# Antibody variants against a PemK-like protein

The target, a PemK-like protein from Alphaproteobacteria: MAIREHPAQGTILVCDFDSSFKVPEMVKSRCVVVLSPKISGRPGLCTVVCLSTTDPDPVMSYHCRLDIDPPLPKPWMSSGVWVKGDMLYTVGFHRLNLLRLGKDRVGKRLYRWDTLAADQMQEVNACVLNGLGLGRLTRHL

The starting antibody Fv, with VH and VL each numbered sequentially: VH: QVQLVQSGAEVKKPGASVKVSCKASGYTEKLKVYHWVRQAPGQGLEWMGYIFANSGLAKYNEKFKGKATMTSDTSASTAYMELSSLRSDDTAVYYCARTLRVIVGMQYWGQGTTVTVSS VL: DIVMTQSPSTLSASVGDRVTITCKASQSDNYNLAWYQQKPGKAPKLLISDADYLESGVPSRFSGSGSGTEFTLTISSLQPDDFATYFCQQYNAFLLTFGQGTKLEIK

Backbone model:
Amino acid sequence: MAIREHPAQGTILVCDFDSSFKVPEMVKSRCVVVLSPKISGRPGLCTVVCLSTTDPDPVMSYHCRLDIDPPLPKPWMSSGVWVKGDMLYTVGFHRLNLLRLGKDRVGKRLYRWDTLAADQMQEVNACVLNGLGLGRLTRHL
Amino acid sequence: QVQLVQSGAEVKKPGASVKVSCKASGYTEKLKVYHWVRQAPGQGLEWMGYIFANSGLAKYNEKFKGKATMTSDTSASTAYMELSSLRSDDTAVYYCARTLRVIVGMQYWGQGTTVTVSS
Amino acid sequence: DIVMTQSPSTLSASVGDRVTITCKASQSDNYNLAWYQQKPGKAPKLLISDADYLESGVPSRFSGSGSGTEFTLTISSLQPDDFATYFCQQYNAFLLTFGQGTKLEIK
Repeated sequence: MAIREHPAQGTILVCDFDSSFKVPEMVKSRCVVVLSPKISGRPGLCTVVCLSTTDPDPVMSYHCRLDIDPPLPKPWMSSGVWVKGDMLYTVGFHRLNLLRLGKDRVGKRLYRWDTLAADQMQEVNACVLNGLGLGRLTRHL
Repeated sequence: QVQLVQSGAEVKKPGASVKVSCKASGYTEKLKVYHWVRQAPGQGLEWMGYIFANSGLAKYNEKFKGKATMTSDTSASTAYMELSSLRSDDTAVYYCARTLRVIVGMQYWGQGTTVTVSS
Repeated sequence: DIVMTQSPSTLSASVGDRVTITCKASQSDNYNLAWYQQKPGKAPKLLISDADYLESGVPSRFSGSGSGTEFTLTISSLQPDDFATYFCQQYNAFLLTFGQGTKLEIK
């Protein structure tokens, strides 16, 4: 279900990186974390950072590992992910979908609405700062 | 206050193995990573690898792949490093260190464990 | 792999001297560099992180500078407690690497 309103910072979403994106850009559908707050006067746009279930090789200063609880559902099926702090995107809401968690006991579709914990978001922000060459600012987080 | 206490000195014969422990205490919840660092007598520091405390995900300096095996016991707040097929050139002090991320300066160090391999 | 080359390997100096230790990286290393002090029989102590950030409890006579491929540690007025071995370390990329060390000896 595509988002219609700007989600809270730290929300995990699915971003559709369609045929307009080409390697080495991010391609395919990927889990992302919302970085930007809602900004008055900027409708329909959200800045996100990519997650990956693939271990980076090599690990760089802009990579950090998060434990995700509850785990990411199909097709990712993982309780641990890497933030790719060098992979930031500002995209329109039409690319962003709520993360499906399955159904409750009466068959209603469930979605992930909770945000990363404050300390997890601090790690995400540190990775992003490192990806921008602003790693010296991480001590201010 | 974070404290890392390592197991005591070991004297081993060539071909044996040794398992060094590193017990963490204090507020360590945000320190996700253990590092292991070797220092041969009279030599510099050599990074051996890291392990994530909770998941046990580990990456090794290629030089130590097959020599060192790192593990972690979350319930005991303890990391381990086992050295196999010991040779005299494995004689060194082995340090553990802890960090929040893999890529950062190492603020917290254990006292070191001297491993001596002699025939 | 990023190779860290320190100079000099050994430095003899007197109390009160200004000393400078240089660390050269084989590849550009932004500011992701630390300096450590190590005394005999002791673990390394982190002095400087991020090339120039003085860690808490480290005397102000220590300072770090540099970026890219060349970094320096400076002790403005050497004290008896400063005779030790100093290591730089890069953490810009996987395979964290140390310089070979600089032994600072009393003259």

All structures and binding effects described here were computed, not measured.

1. VH Ile103, in CDR-H3, lay against target Val59, Met60 and Ser61 and was mutated to Phe. In the computational screen, this was predicted to strengthen binding greatly, and the variant became the template. Phe touched the same residues, so its larger ring probably filled the site better. Elsewhere, salt bridges formed from VH Lys32 to target Asp119 and from VH Arg101 to target Glu123, while CDR-H2 lost some packing.

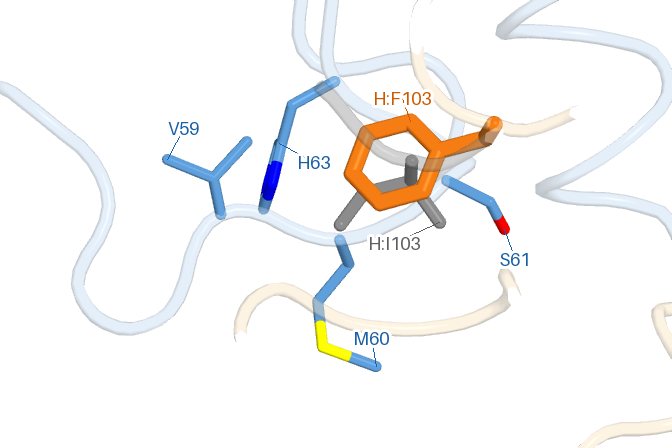
VH Ile103 (gray) to Phe (orange), with target Val59, Met60, Ser61 and His63 in blue. The close-ups each come from a single predicted structure, whose polar contacts are dashed; some don't hold up in repeat predictions, and the text doesn't count them.

2. VH Arg101, also in CDR-H3, was mutated to Gly. Besides its salt bridge, it had rested against target Glu123 and Ala126. The mutation was a large predicted setback for binding. Gly made no steady contact, the pose shifted, and VH Lys32 lost its salt bridge. Both the missing side chain and a more flexible loop may have contributed.

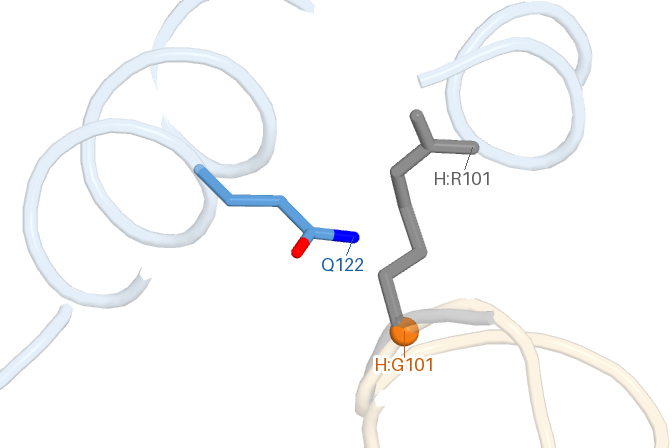
VH Arg101 to Gly near target Gln122, with the old binder laid onto the new pose.

3. VH Phe103 to Thr replaced the ring covering target Val59, Met60 and Ser61. The modelled grip loosened sharply. Thr no longer reached Val59, and the salt bridges of VH Lys32 and Arg101 disappeared, suggesting that bulk here also helped seat other residues.

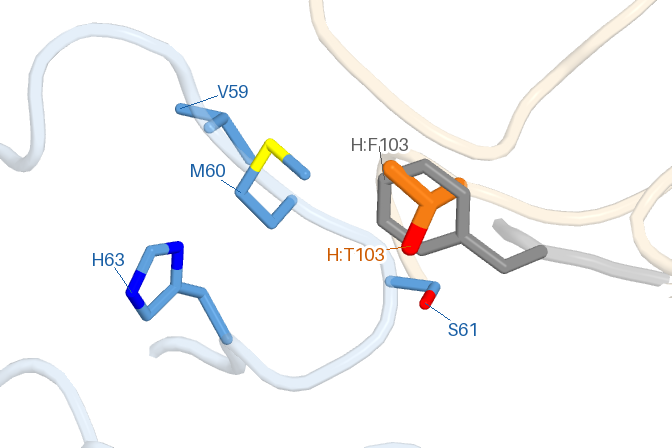
VH Phe103 to Thr, with target Val59, Met60, Ser61 and His63.

4. VH Ser55, in CDR-H2, only grazed target Asp67 and was mutated to Gly. Binding was predicted to stay about the same, and the template kept Ser. Gly had no stable contact, but there had apparently been little to lose.

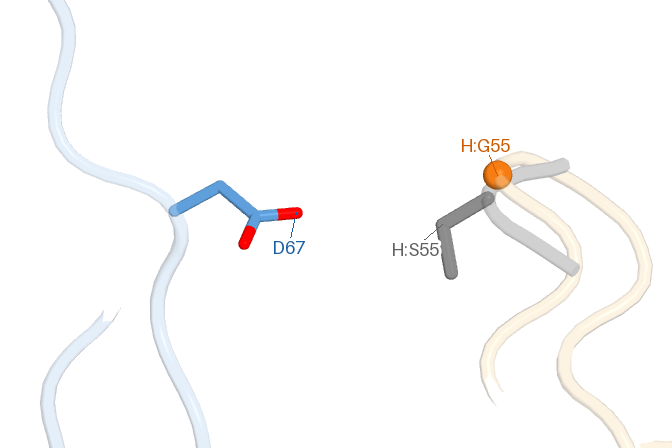
VH Ser55 to Gly beside target Asp67.

5. VH Arg101 to Val put a short, branched side chain where Arg had met target Glu123 and Ala126. This was a setback for computed binding. Val retained Ala126 but lost Glu123. New packing elsewhere apparently could not make up for the missing charge pair, and VH Phe103 also slipped off target Val59.

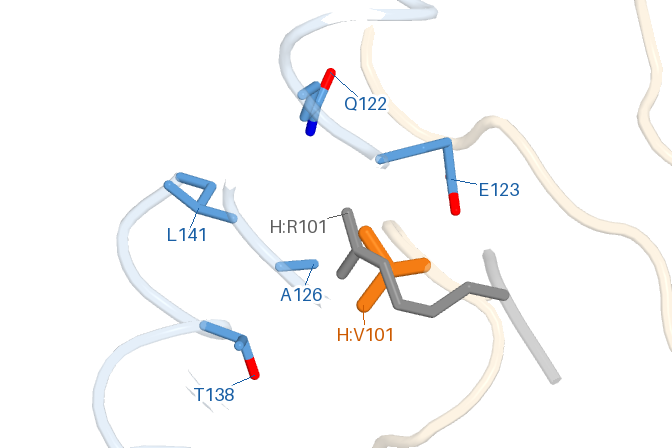
VH Arg101 to Val, with target Gln122, Glu123 and Ala126.

6. VH Arg101 to Gln offered target Glu123 and Ala126 a polar but uncharged partner. The predicted hold on the target weakened. Gln merely brushed target Ala126, Thr138 and Leu141, so polarity alone seemed a poor substitute for the reach and charge of Arg.

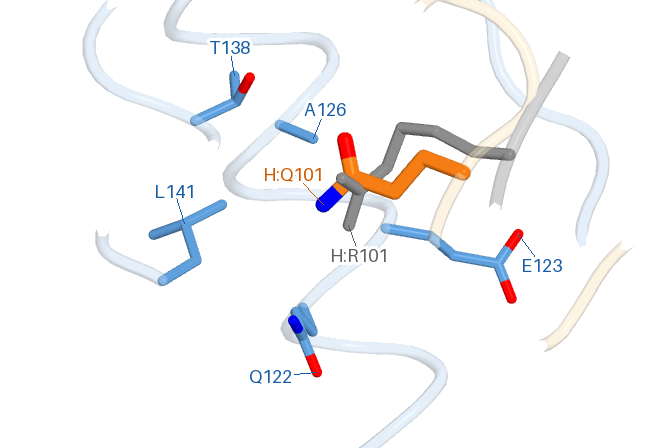
VH Arg101 to Gln, with target Glu123, Ala126, Thr138 and Leu141.

7. VH Phe103, over target Val59, Met60 and Ser61, was mutated to Ser. The screen predicted much weaker binding. Only the Ser61 contact survived, and VL Asn32 lost its hydrogen bond to target Asn130. Like Thr, Ser was probably too small and polar to cover the hydrophobic patch.

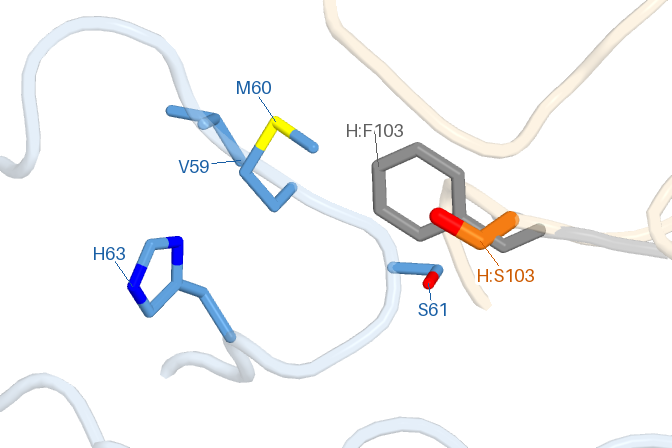
VH Phe103 to Ser, with target Val59, Met60, Ser61 and His63.

8. VH Leu57, a CDR-H2 residue leaning on target Arg65, was mutated to Ile. The change was about neutral for predicted binding and was not kept. Ile made the same contact, consistent with its similar size and hydrophobicity.

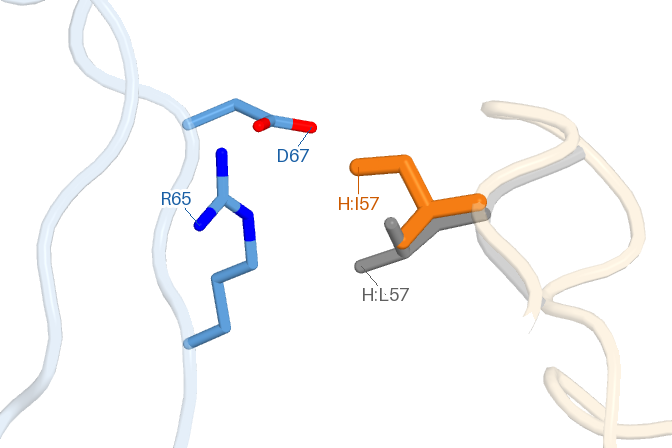
VH Leu57 to Ile near target Arg65 and Asp67.

9. VH Arg101 to Leu replaced the partner of target Glu123 and Ala126 with a hydrophobic side chain longer than Val. The modelled grip loosened. Leu touched only Ala126, and VH Lys32 traded its salt bridge with target Asp119 for a hydrogen bond to that residue's backbone. Lost charge pairing was again the likely cost.

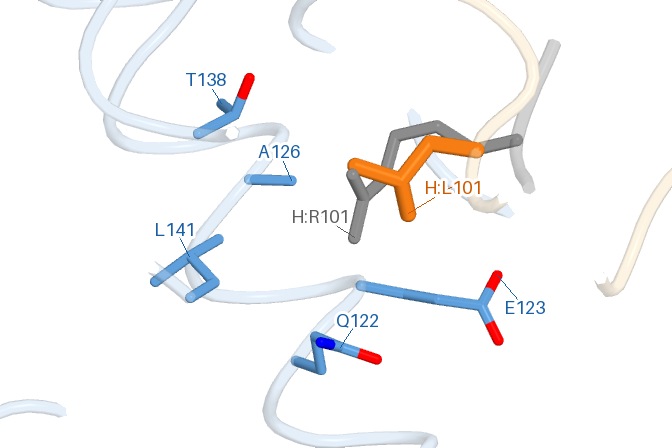
VH Arg101 to Leu, with target Gln122, Glu123 and Ala126.

10. VL Asn32, in CDR-L1, hydrogen-bonded to target Ser61 and Asn130 and was mutated to Thr. This was predicted to weaken binding. Thr kept no steady contact, probably because its hydroxyl, closer to the backbone, could not span the gap that the Asn amide had bridged.

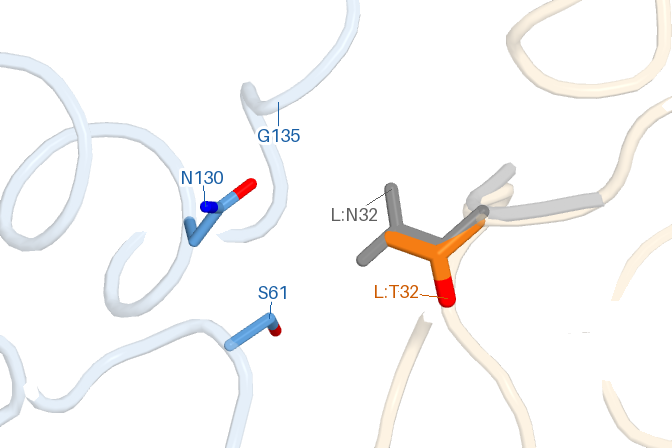
VL Asn32 to Thr, with target Ser61, Asn130 and Gly135.

11. VH Leu57, resting on target Arg65, was mutated to Tyr. This improved predicted binding, and Tyr57 joined VH Phe103 in the template. Tyr kept Arg65 and added target Trp82, whose flat side chains probably suited a broad ring better than Leu or Ile. VL Asp52 also gained a salt bridge to target Arg136.

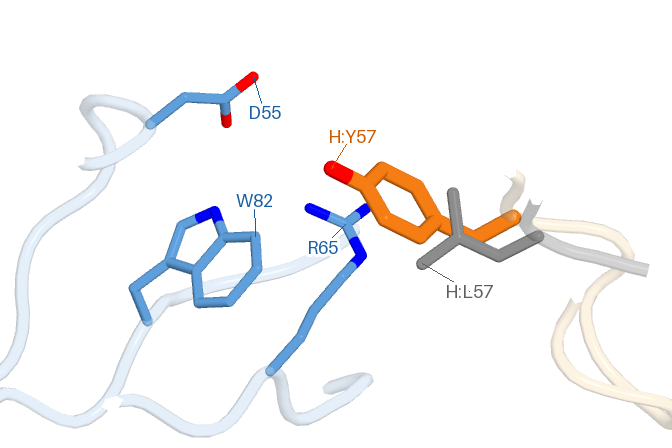
VH Leu57 to Tyr, with target Asp55, Arg65 and Trp82.

12. VH Ser55 to Tyr enlarged a residue in faint contact with target Asp67. The computed grip stayed much as it was, and so did the template. Tyr lay against Asp67 and hydrogen-bonded to the backbone of target Arg65. The contacts did not explain why these additions brought no clear gain.

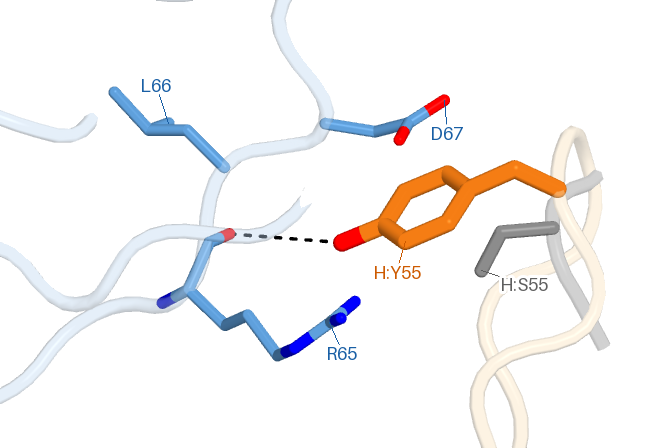
VH Ser55 to Tyr, with target Arg65, Leu66 and Asp67.

13. VL Phe94, in CDR-L3, was mutated to Leu. It had met target Val59 through packing and a backbone-to-backbone hydrogen bond. The screen predicted stronger binding, and Leu94 entered the template. Both interactions persisted, while VH Lys59 lost contact with target Val59. The smaller side chain may have fitted more easily, but the contacts offered no clear explanation.

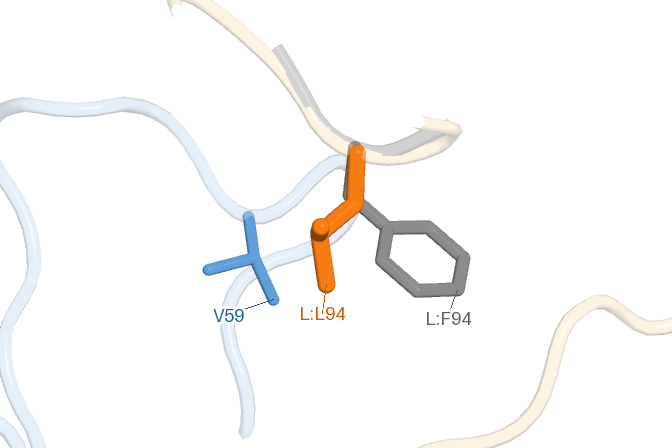
VL Phe94 to Leu beside target Val59.

14. The neighboring VL Ala93, which touched target Met60, was mutated to Ser. This was roughly neutral for modelled binding, and Ala was retained. Ser preserved the contact, and its hydroxyl appeared to add little.

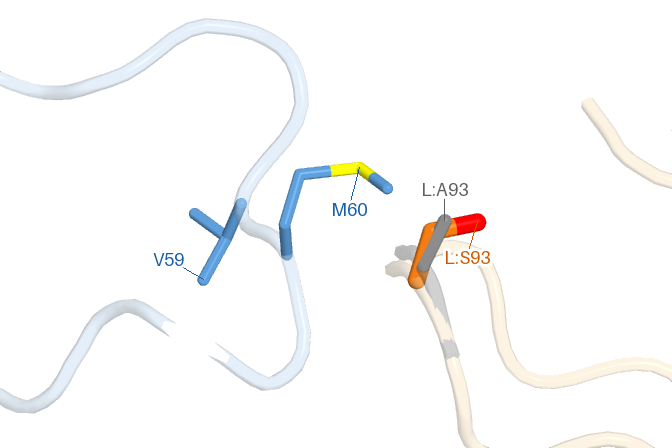
VL Ala93 to Ser near target Val59 and Met60.

15. VL Tyr31 to Arg replaced a CDR-L1 ring lying against target Arg136. The predicted hold was essentially unchanged, and the template kept Tyr. The new Arg found no steady partner, suggesting that the original contact contributed little.

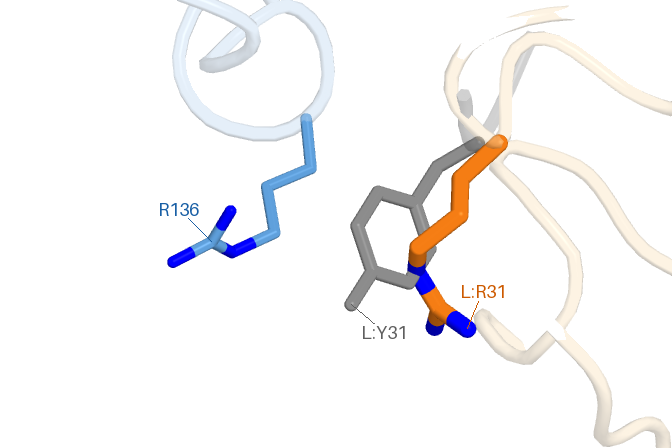
VL Tyr31 to Arg beside target Arg136.

16. VH Phe103 to Arg placed a long, charged side chain where the ring had covered target Val59, Met60 and Ser61. Binding was predicted to weaken greatly. Arg kept that packing and added hydrogen bonds to the backbone of target Val59, Met60 and His63, but VH Arg101 lost its salt bridge. Burying a charge against a hydrophobic patch probably cost more than the new bonds repaid.

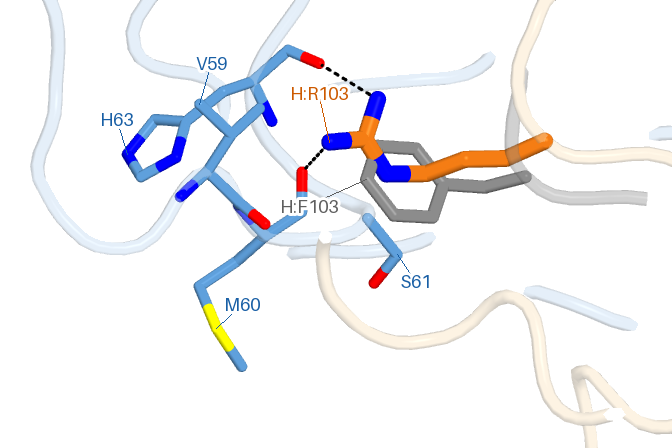
VH Phe103 to Arg, with target Val59, Met60, Ser61 and His63.

17. VH Arg101, engaged with target Glu123 and Ala126, was mutated to Asn. This was a major setback for predicted binding. The pose shifted, Asn hydrogen-bonded to the backbone of target Leu141, and VL lost contacts with target Asn130 and Arg136. As with Gly, losing Arg seemed most costly when the binder also moved.

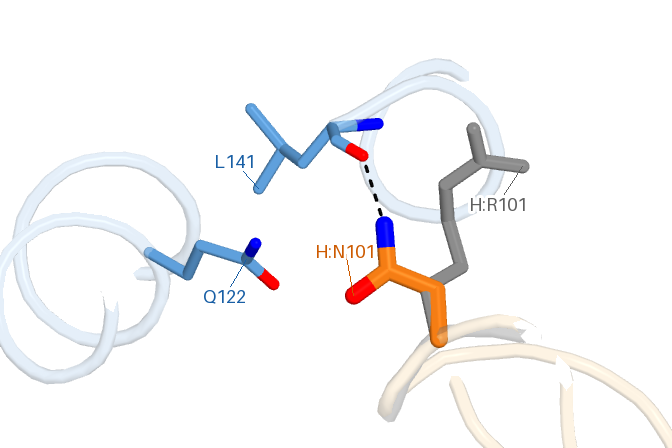
VH Arg101 to Asn near target Gln122 and Leu141, with the old binder laid onto the new pose.

The best design combined VH Ile103 to Phe, VH Leu57 to Tyr and VL Phe94 to Leu, and was predicted to bind far better than the start.

Its sequence: VH: QVQLVQSGAEVKKPGASVKVSCKASGYTEKLKVYHWVRQAPGQGLEWMGYIFANSGYAKYNEKFKGKATMTSDTSASTAYMELSSLRSDDTAVYYCARTLRVFVGMQYWGQGTTVTVSS VL: DIVMTQSPSTLSASVGDRVTITCKASQSDNYNLAWYQQKPGKAPKLLISDADYLESGVPSRFSGSGSGTEFTLTISSLQPDDFATYFCQQYNALLLTFGQGTKLEIK

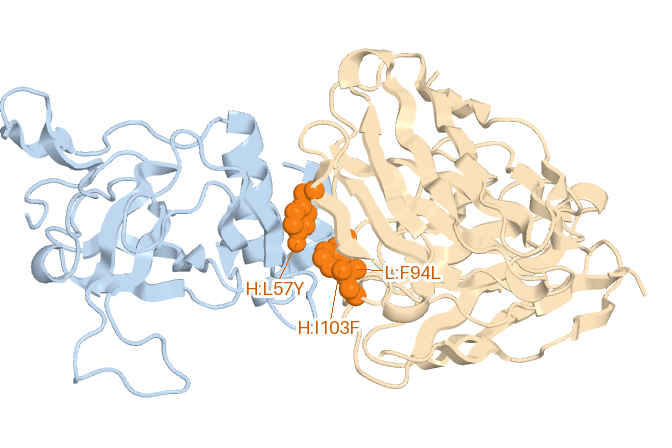
The final complex, with the target pale blue, the binder pale orange and side chains that differ from the start as orange spheres.

Against this target, the predictions most strongly favored an aromatic ring and a positive charge in CDR-H3. Phe at VH 103 covered target Val59, Met60 and Ser61, where Ile, Thr, Ser and Arg all fared far worse. Arg at VH 101 paired with target Glu123 and outperformed every uncharged replacement tried.

Around that core, they favored Tyr at VH 57 against target Arg65 and Trp82, an Asn amide at VL 32 bridging target Ser61 and Asn130, and Leu over Phe at VL 94 beside target Val59. The final model also paired VH Lys32 and Lys59 with target Asp119 and Asp55, and VL Asp50 and Asp52 with target Arg139 and Arg136, although no variant tested these positions directly. VH 55, VL 31 and VL 93 tolerated the mutations tried. The changes to avoid, by these predictions, were shrinking or charging VH 103, removing the charge at VH 101, and replacing the amide at VL 32 with a shorter side chain.